Fitting a nanobody to a Streptomyces DUF1902 protein

The surface this nanobody covered on its target, a DUF1902 domain-containing protein from Streptomyces, ran from the N-terminal loop across a set of strands to a helix bearing both hydrophobic and charged side chains. Every structure and binding effect described here was computed, and none was measured.

Target sequence: MATTTYWTWIVECDEPGTGRRIASEGEVLAPLDATEQEIRQRLFPDLTAELQRRYGAGFQVEDLAPSCRFDRK

Starting nanobody: EVQLQASGGGFVQPGGSLRLSCAASGATFSTGVVGWFRQAPGKEREFVSAIDWGDGDEHYYADSVKGRFTISRDNSKNTVYLQMNSLRAEDTATYYCAWSSGYIFRDGADYWGQGTQVTVSS

Predicted complex (target, then binder):
């Protein structure tokens, strides 16, 4: 019996300052009973830091939440 | 203290094979997931494969490696393996193993190994 679930995710948002559309996507393995809200809470701090490094410090966690989609596999 | 040791990297020609190992010390793999990630210079770390340590023995692969790579485990050796066949130049990267009892993704896991270099070049 598996102890984890496998998800793909994608975030599409506007780059601060330029308005250019950007996308980030990846994979996450999470506990069997995890909800999307719990996965967001674990993923978003690190994802926000990654996006700030790549595109600038203007990204905020609140900017990611409406645009993030998860697909449980 | 828990440490993960990734090994088995090397130089190989396109079409060749390598087998990576990820062994834990300081704790026994018991639950959760062990994953392989890779990072080429100038690129972000990306998911390669993972194995769930639970009863189901579930396996996961990125699309780019399906059919070429096989993940497996040996509980008696506290080790996860990644058999890499039909290697291509684009597989060149540092390969990292990671272990987590809960969440694992390219930027987060409870434990990370130091990595082992795989170079595929003619």
């Amino acid at each position: 019996m598996a102890t984890t679930t496998y998800w793909t995710w994608i975030v599409e948002c506007d780059e601060p300052g330029t308005g250019r559309r950007i996308a980030s996507e990846g994979e996450v393995l999470a506990p069997l009973d995890a909800t999307e809200q719990e996965i967001r809470q674990r993923l978003f701090p690190d994802l926000t830091a990654e996006l700030q490094r790549r595109y600038g410090a203007g990204f905020q966690v609140e900017d990611l939440a409406p645009s993030c989609r998860f697909d449980r596999k | 203290e828990v440490q993960l040791q990734a090994s088995g990297g090397g130089f190989v020609q396109p079409g060749g094979s390598l087998r990576l190992s990820c062994a834990a010390s300081g704790a026994t793999f018991s639950t959760g997931v062990v994953g392989w990630f890779r990072q080429a210079p100038g690129k972000e770390r990306e998911f390669v494969s993972a194995i769930d340590w639970g009863d189901g023995d579930e396996h996961y692969y990125a699309d780019s490696v399906k059919g070429r790579f096989t993940i497996s485990r040996d509980n008696s050796k506290n080790t996860v393996y990644l058999q890499m066949n039909s290697l291509r130049a684009e597989d060149t990267a540092t390969y990292y193993c990671a272990w987590s009892s809960g969440y694992i993704f390219r930027d987060g896991a409870d434990y990370w190994g130091q990595g082992t270099q795989v170079t595929v070049s003619s």

Numbering ran sequentially along each chain, without an antibody scheme. At the start, the binder's CDR2 met the target's M1 to T4, while framework residues F47 and Y60 rested on the target's Y6 and L29. CDR3 reached from the strand at V28 to the helix around D46 and E50. All replacements below were in the binder, and each variant was built on, and compared with, the best design so far, called the template.

1. F105->T: predicted binding improved over the template. In CDR3, the phenylalanine had lain against the target's V28, L43 and D46, whereas the smaller threonine touched only V28. The binder's I104 also stopped packing against the target's L29. These lost contacts did not explain the gain, but T105 was carried forward.

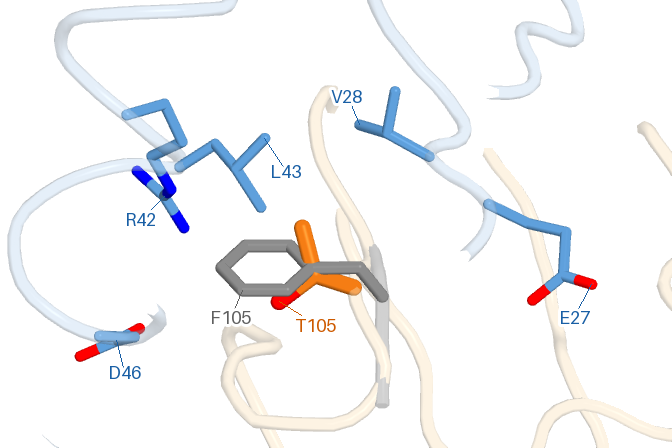
F105->T near the target's V28, L43 and D46, with the old side chain gray, the new one orange and target residues blue. Throughout, dashed lines are the polar contacts of just the one model drawn; the description keeps to bonds found in a majority of the models.

2. The G54->S + I104->S + D107->N variant, modelled with the target, was seemingly a much weaker binder. It found no reliable position, so its contacts could not be read. In the template, I104 had made a backbone hydrogen bond to the target's L29. Serine could make that bond too, but favors a strand-like shape less, one possible cause among these changes.

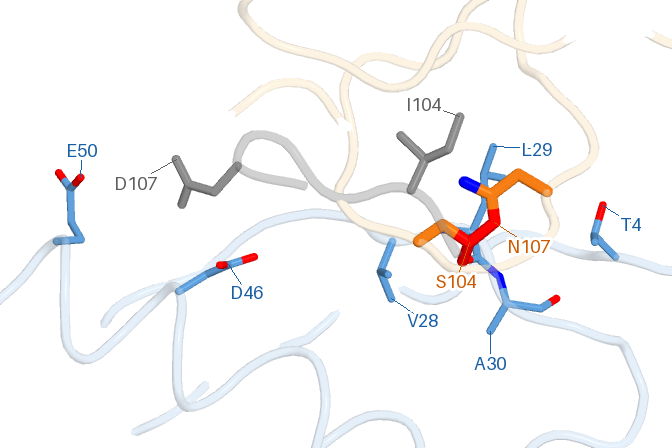
I104->S and D107->N beside the target's L29, D46 and E50.

3. With G54->Y + G102->H + I104->S, predicted binding suffered badly. Both glycines had only grazed the target, G54 at M1 and T3, and G102 around P31. No convincing complex emerged, and the added rings could not be assessed separately from the loss of isoleucine.

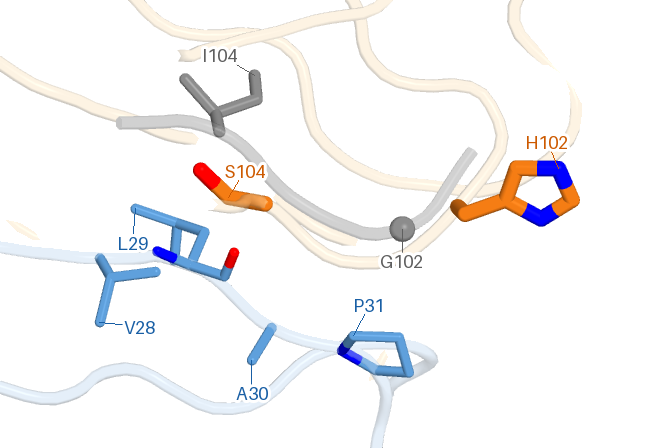
G102->H and I104->S, overlaid on the earlier design's pose, near the target's V28 to P31.

4. Variant D55->Y + R106->Y + D107->R brought a large predicted affinity loss. Its placement was uncertain. The binder's R106 had lain against the target's W9, hydrogen-bonded to S24 and formed a salt bridge with E50. Tyrosine could not supply that charge, and an arginine one position along apparently did not compensate.

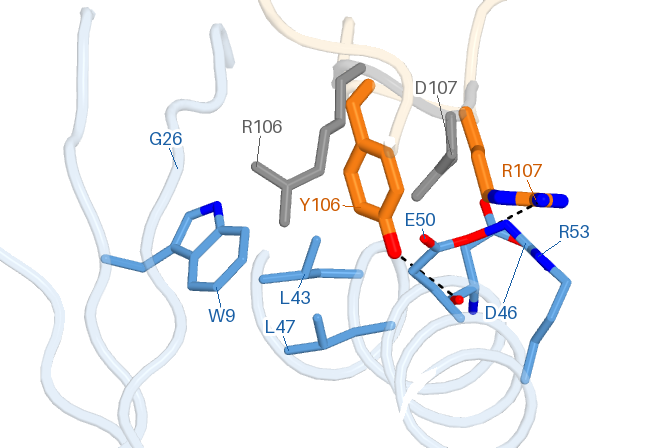
R106->Y and D107->R among the target's W9, D46, E50 and R53.

5. D55->G + Y103->A + R106->L: predicted binding deteriorated sharply. The ring of Y103 had bridged the target's strand, at A30 and P31, and its helix, at I39 and R42. Alanine was too short for that, and leucine removed the charge at 106. Either could have contributed to the lack of a settled pose.

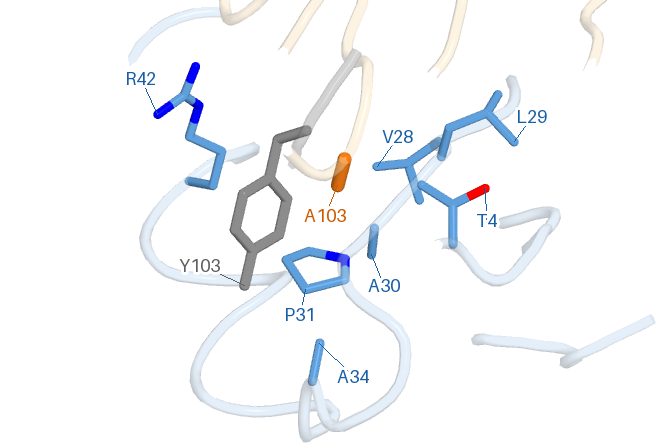
Y103->A, superimposed on the earlier design's pose, near the target's A30, P31 and R42.

6. The G102->R variant seemed about equal to the template in modelled binding. Arginine rested on the target's P31, which glycine had merely brushed, while the binder's Y103 lost contact with the target's I39. The position evidently had room for a long side chain but gained little from it, and glycine stayed.

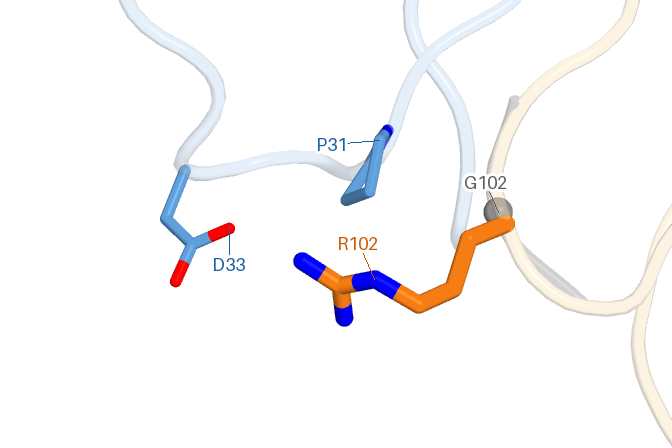
G102->R next to the target's P31 and D33.

7. For Y103->E + T105->V + D107->N, predicted binding fell steeply. The model could not place the binder with confidence. Valine resembled threonine in size, but glutamate put a charge where an aromatic ring had covered the target's A30, P31 and I39. That was a plausible cost, though it was not isolated.

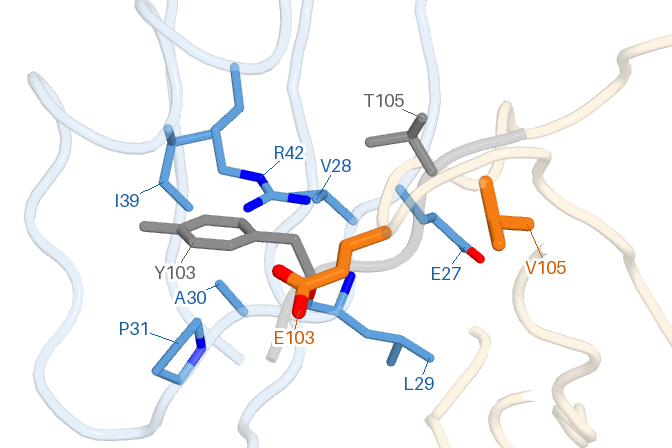
Y103->E and T105->V facing the target's V28, P31, I39 and R42.

8. Variant G54->Q + D55->L + G102->L gave a predicted affinity loss. Q54 gained packing with the target's T3, and L102 with P31. However, the backbone hydrogen bond from position 55 to the target's M1 disappeared, and the binder's V33 and A50 no longer pressed on the target's L29. The new contacts seemed a poor exchange for the old.

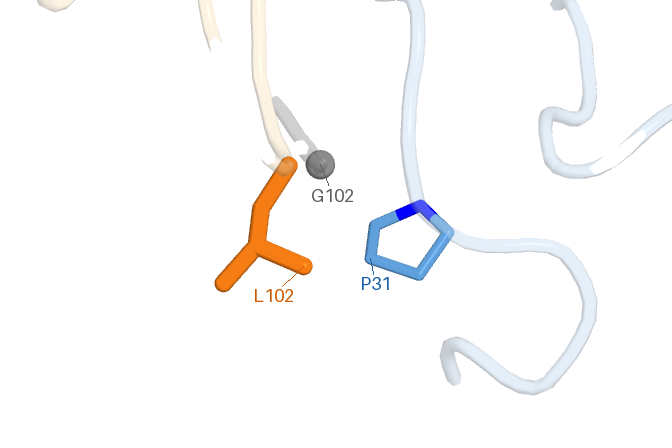
G102->L alongside the target's P31.

9. D52->Q + G54->Q + Y103->Q: computed binding dropped far below the template's. No dependable pose was found. In CDR2, D52 had hydrogen-bonded to both the backbone and the side chains of the target's T3 and T4. A longer, neutral glutamine would probably fit that network poorly, although the ring at 103 was lost too.

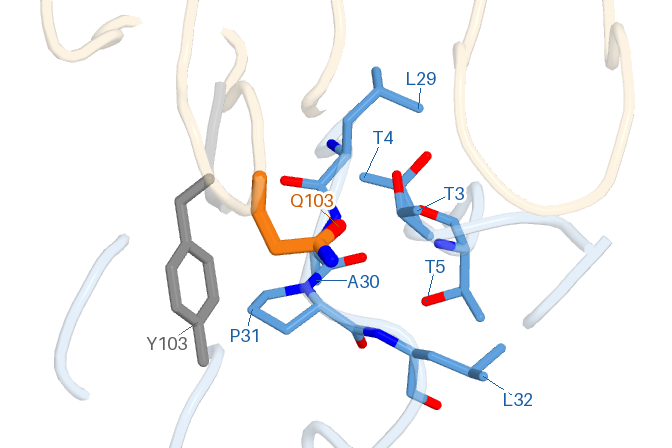
Y103->Q, laid onto the earlier design's pose, with the target's T3 to T5 and L29 to L32.

10. The G56->S + G102->L + T105->P variant was modelled as a far weaker binder. It had no well-defined position on the target. Both glycines had made only glancing contact, while T105 had touched the target's V28. Proline may have distorted CDR3 right beside the backbone bond from the binder's I104 to the target's L29.

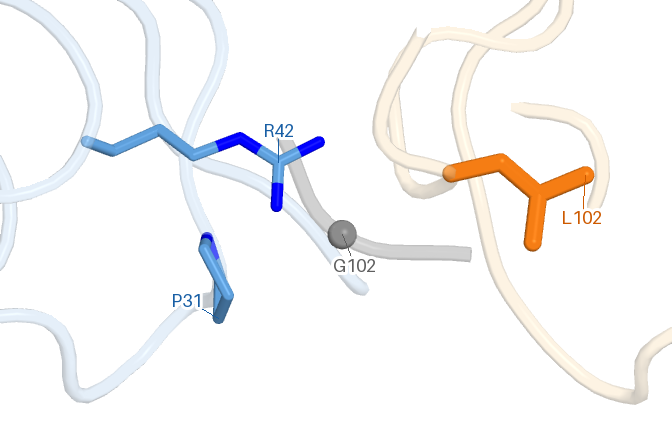
G102->L, overlaid on the earlier design's pose, near the target's P31 and R42.

11. With G32->D + D52->K + R106->Y, predicted binding suffered heavily. The pose was again unresolved. G32, in CDR1, had hardly reached the target's T3, so the other changes were likelier causes. Lysine could not accept the hydrogen bonds that D52 had, and tyrosine could not form a salt bridge with the target's E50.

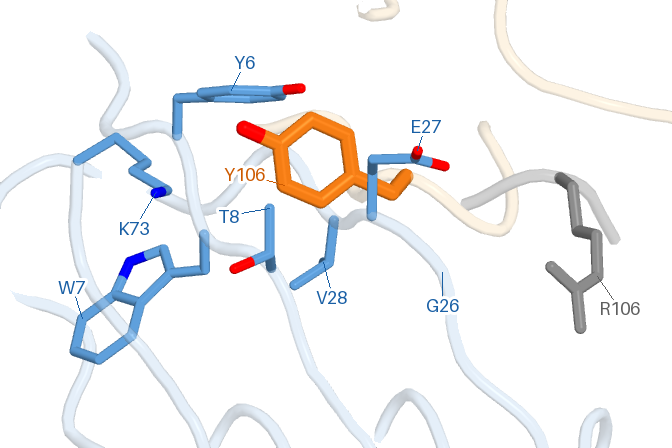
R106->Y, superimposed on the earlier design's pose, near the target's Y6, T8 and E27.

12. Variant T105->L produced a large predicted affinity loss. Threonine had contacted the target's V28, and a leucine might have been expected to suit that hydrophobic neighbor. Yet this replacement alone left the complex without a trustworthy pose, and the contacts offered no explanation.

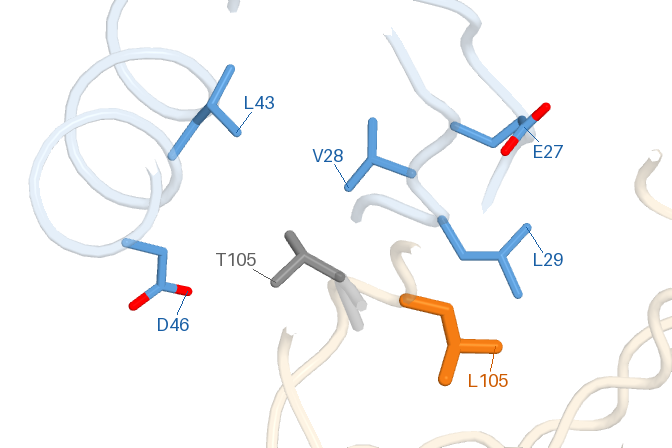
T105->L beside the target's V28, L43 and D46.

13. D52->E + Y103->R + D107->Y: predicted binding deteriorated greatly. The binder could not be positioned reliably. Glutamate kept the charge at 52 but lengthened its reach toward the target's T3 and T4, and arginine at 103 would have put a positive charge near the target's R42. Neither effect could be separated from the change at 107.

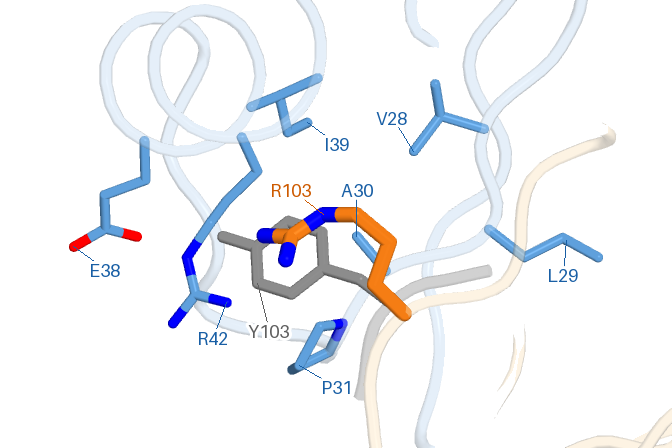
Y103->R near the target's P31, E38, I39 and R42.

14. The T105->L + D107->N + G108->D variant, modelled in the complex, was seemingly a much stronger binder. L105 reached beyond the target's V28 to R42 and L43. N107 hydrogen-bonded to the target's D46, removing a negative charge that had sat close to E50. D108 formed a salt bridge with the target's R42, where glycine had only skimmed D46. The binder's R106 left the target's W9 and added a salt bridge to D46, and framework Y61 gained a backbone hydrogen bond to the target's Y6. Since leucine alone had fared badly, its fit probably depended on its new neighbors matching the helix's charges. All three replacements entered the template.

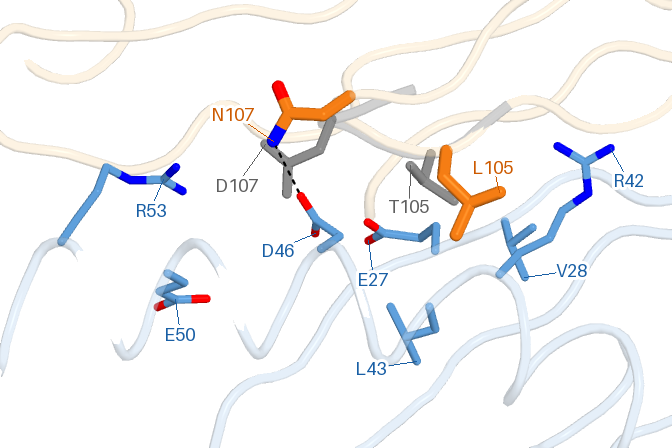
T105->L and D107->N against the target's V28, R42, L43, D46 and E50.

15. For G32->I + Y103->F + L105->I, predicted binding worsened markedly. I32 made no lasting contact, and F103 kept the tyrosine's packing partners. I105 retained the target's V28 and R42 but lost L43, perhaps because isoleucine branches nearer the backbone. The binder's D55 also lost packing with the target's M1, so no single replacement could be blamed.

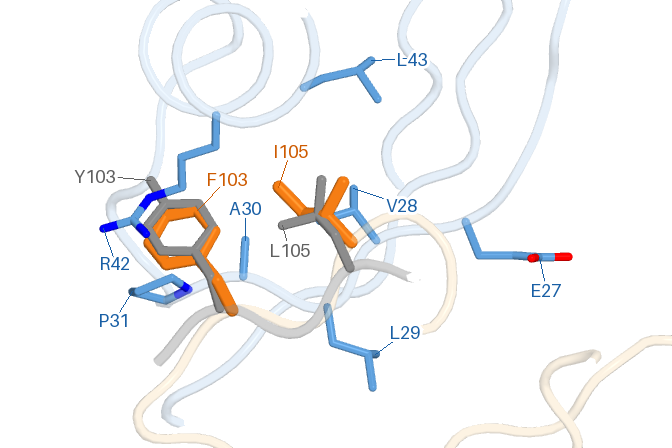
Y103->F and L105->I among the target's V28, P31, R42 and L43.

16. Variant D55->V + Y103->V + R106->W led to a large predicted affinity loss. No credible arrangement of the complex emerged. R106 had been pairing with the target's D46 and E50, which neutral tryptophan could not do. Valine at 103 was also probably too small to span the target's P31, A34 and R42.

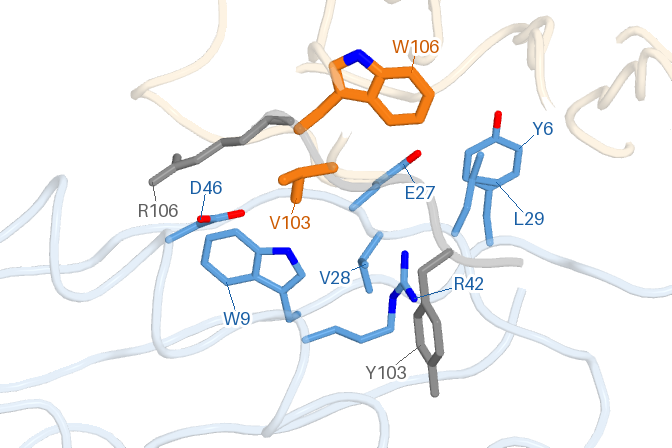
R106->W and Y103->V with the target's W9, L29, R42 and D46.

17. A50->V: predicted binding declined sharply. This CDR2 residue touched the target's L29 both before and after. With valine, however, the binder's F47 and Y60 lost their packing on L29, and Y61 lost its backbone bond to the target's Y6. The extra bulk appeared to wedge the framework away from the strands.

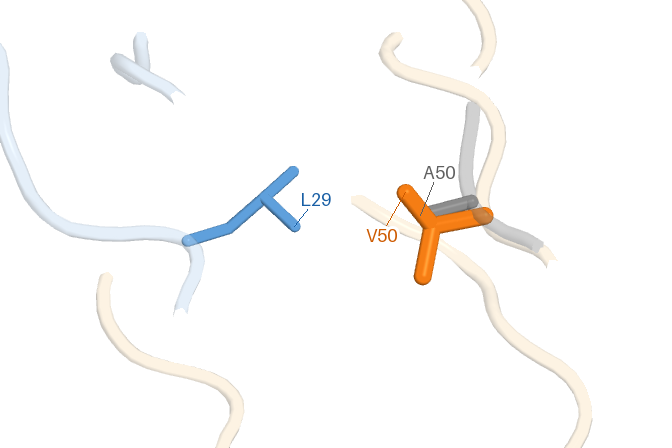
A50->V against the target's L29.

18. The G54->S + E58->T + I104->M variant was seemingly a stronger binder in the model. S54 hydrogen-bonded to the target's T3, which glycine had scarcely touched, and T58 settled against A2. M104 kept the backbone bond to the target's L29 and added packing there. The binder's D55 traded its backbone bond with the target's M1 for a hydrogen bond to A2, and Y60 gained one to the backbone of T4, though D52 packed less against T3. The credit could not be divided, and all three were kept.

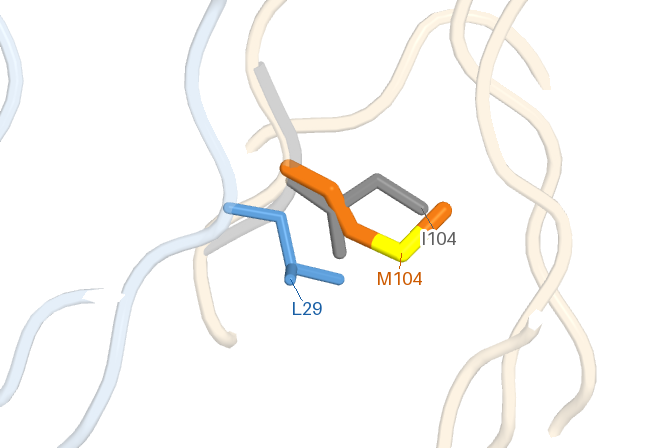
I104->M beside the target's L29.

19. With N107->I, predicted binding suffered severely. Isoleucine still touched the target's D46 but could not hydrogen-bond to it, leaving a nonpolar group against a carboxylate. The effects appeared to spread, as the binder's E44 lost its salt bridge to the target's R53, A50 left the target's L29, and Y61 lost its bond to Y6. Asparagine was retained.

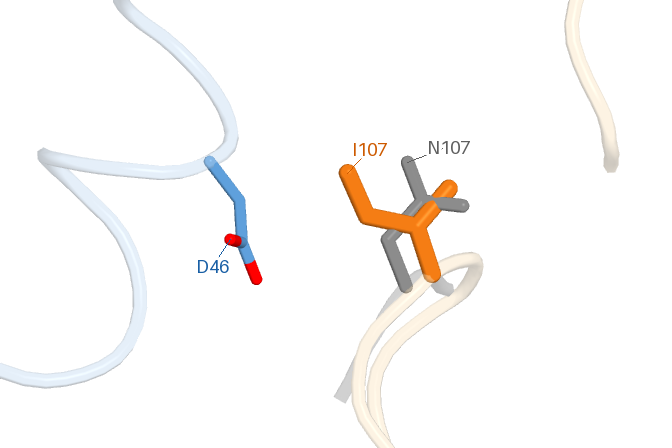
N107->I next to the target's D46.

The best design overall was variant 18, carrying G54->S + E58->T + I104->M + F105->L + D107->N + G108->D. Its modelled interface was well defined, and its predicted binding was far better than the starting nanobody's.

Final sequence: EVQLQASGGGFVQPGGSLRLSCAASGATFSTGVVGWFRQAPGKEREFVSAIDWSDGDTHYYADSVKGRFTISRDNSKNTVYLQMNSLRAEDTATYYCAWSSGYMLRNDADYWGQGTQVTVSS

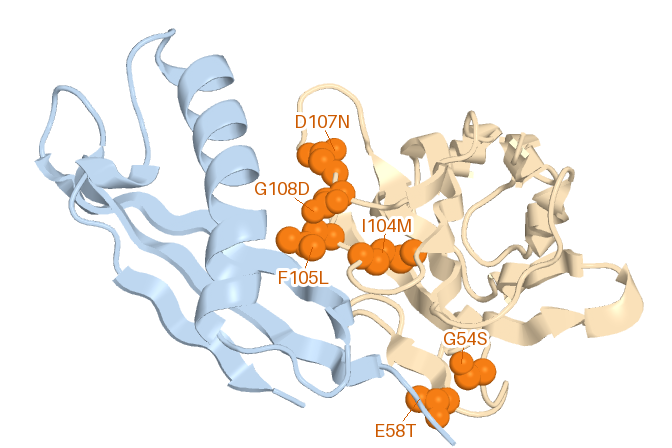
The whole final complex, with the target pale blue, the binder pale orange and side chains that differ from the start as orange spheres.

Along the target's helix, the predictions favored matched polar partners: the binder's R106 for D46 and E50, a neutral hydrogen-bonding N107 for D46, and an acidic D108 for R42. In that company, leucine at 105 fitted against the target's V28 and L43. Tyrosine at 103 linked the target's P31 to the helix, and in the final design it also hydrogen-bonded to E38.

On the strands, the models favored a snug hydrophobic setting for the target's L29, supplied by the binder's V33, F47, Y60, M104 and a small A50, with a backbone bond from 104. At the target's N-terminus, they favored short polar side chains, with the binder's D52 and S54 bonding to T3 and D52 also to T4.

The clearest things to avoid, by these predictions, were added bulk at binder position 50, a hydrophobic side chain like isoleucine at 107, and leucine at 105 without its accompanying changes. Every variant that replaced D52, Y103 or R106 also fared badly, though always alongside other replacements, so the predictions favored keeping them without establishing what each was worth.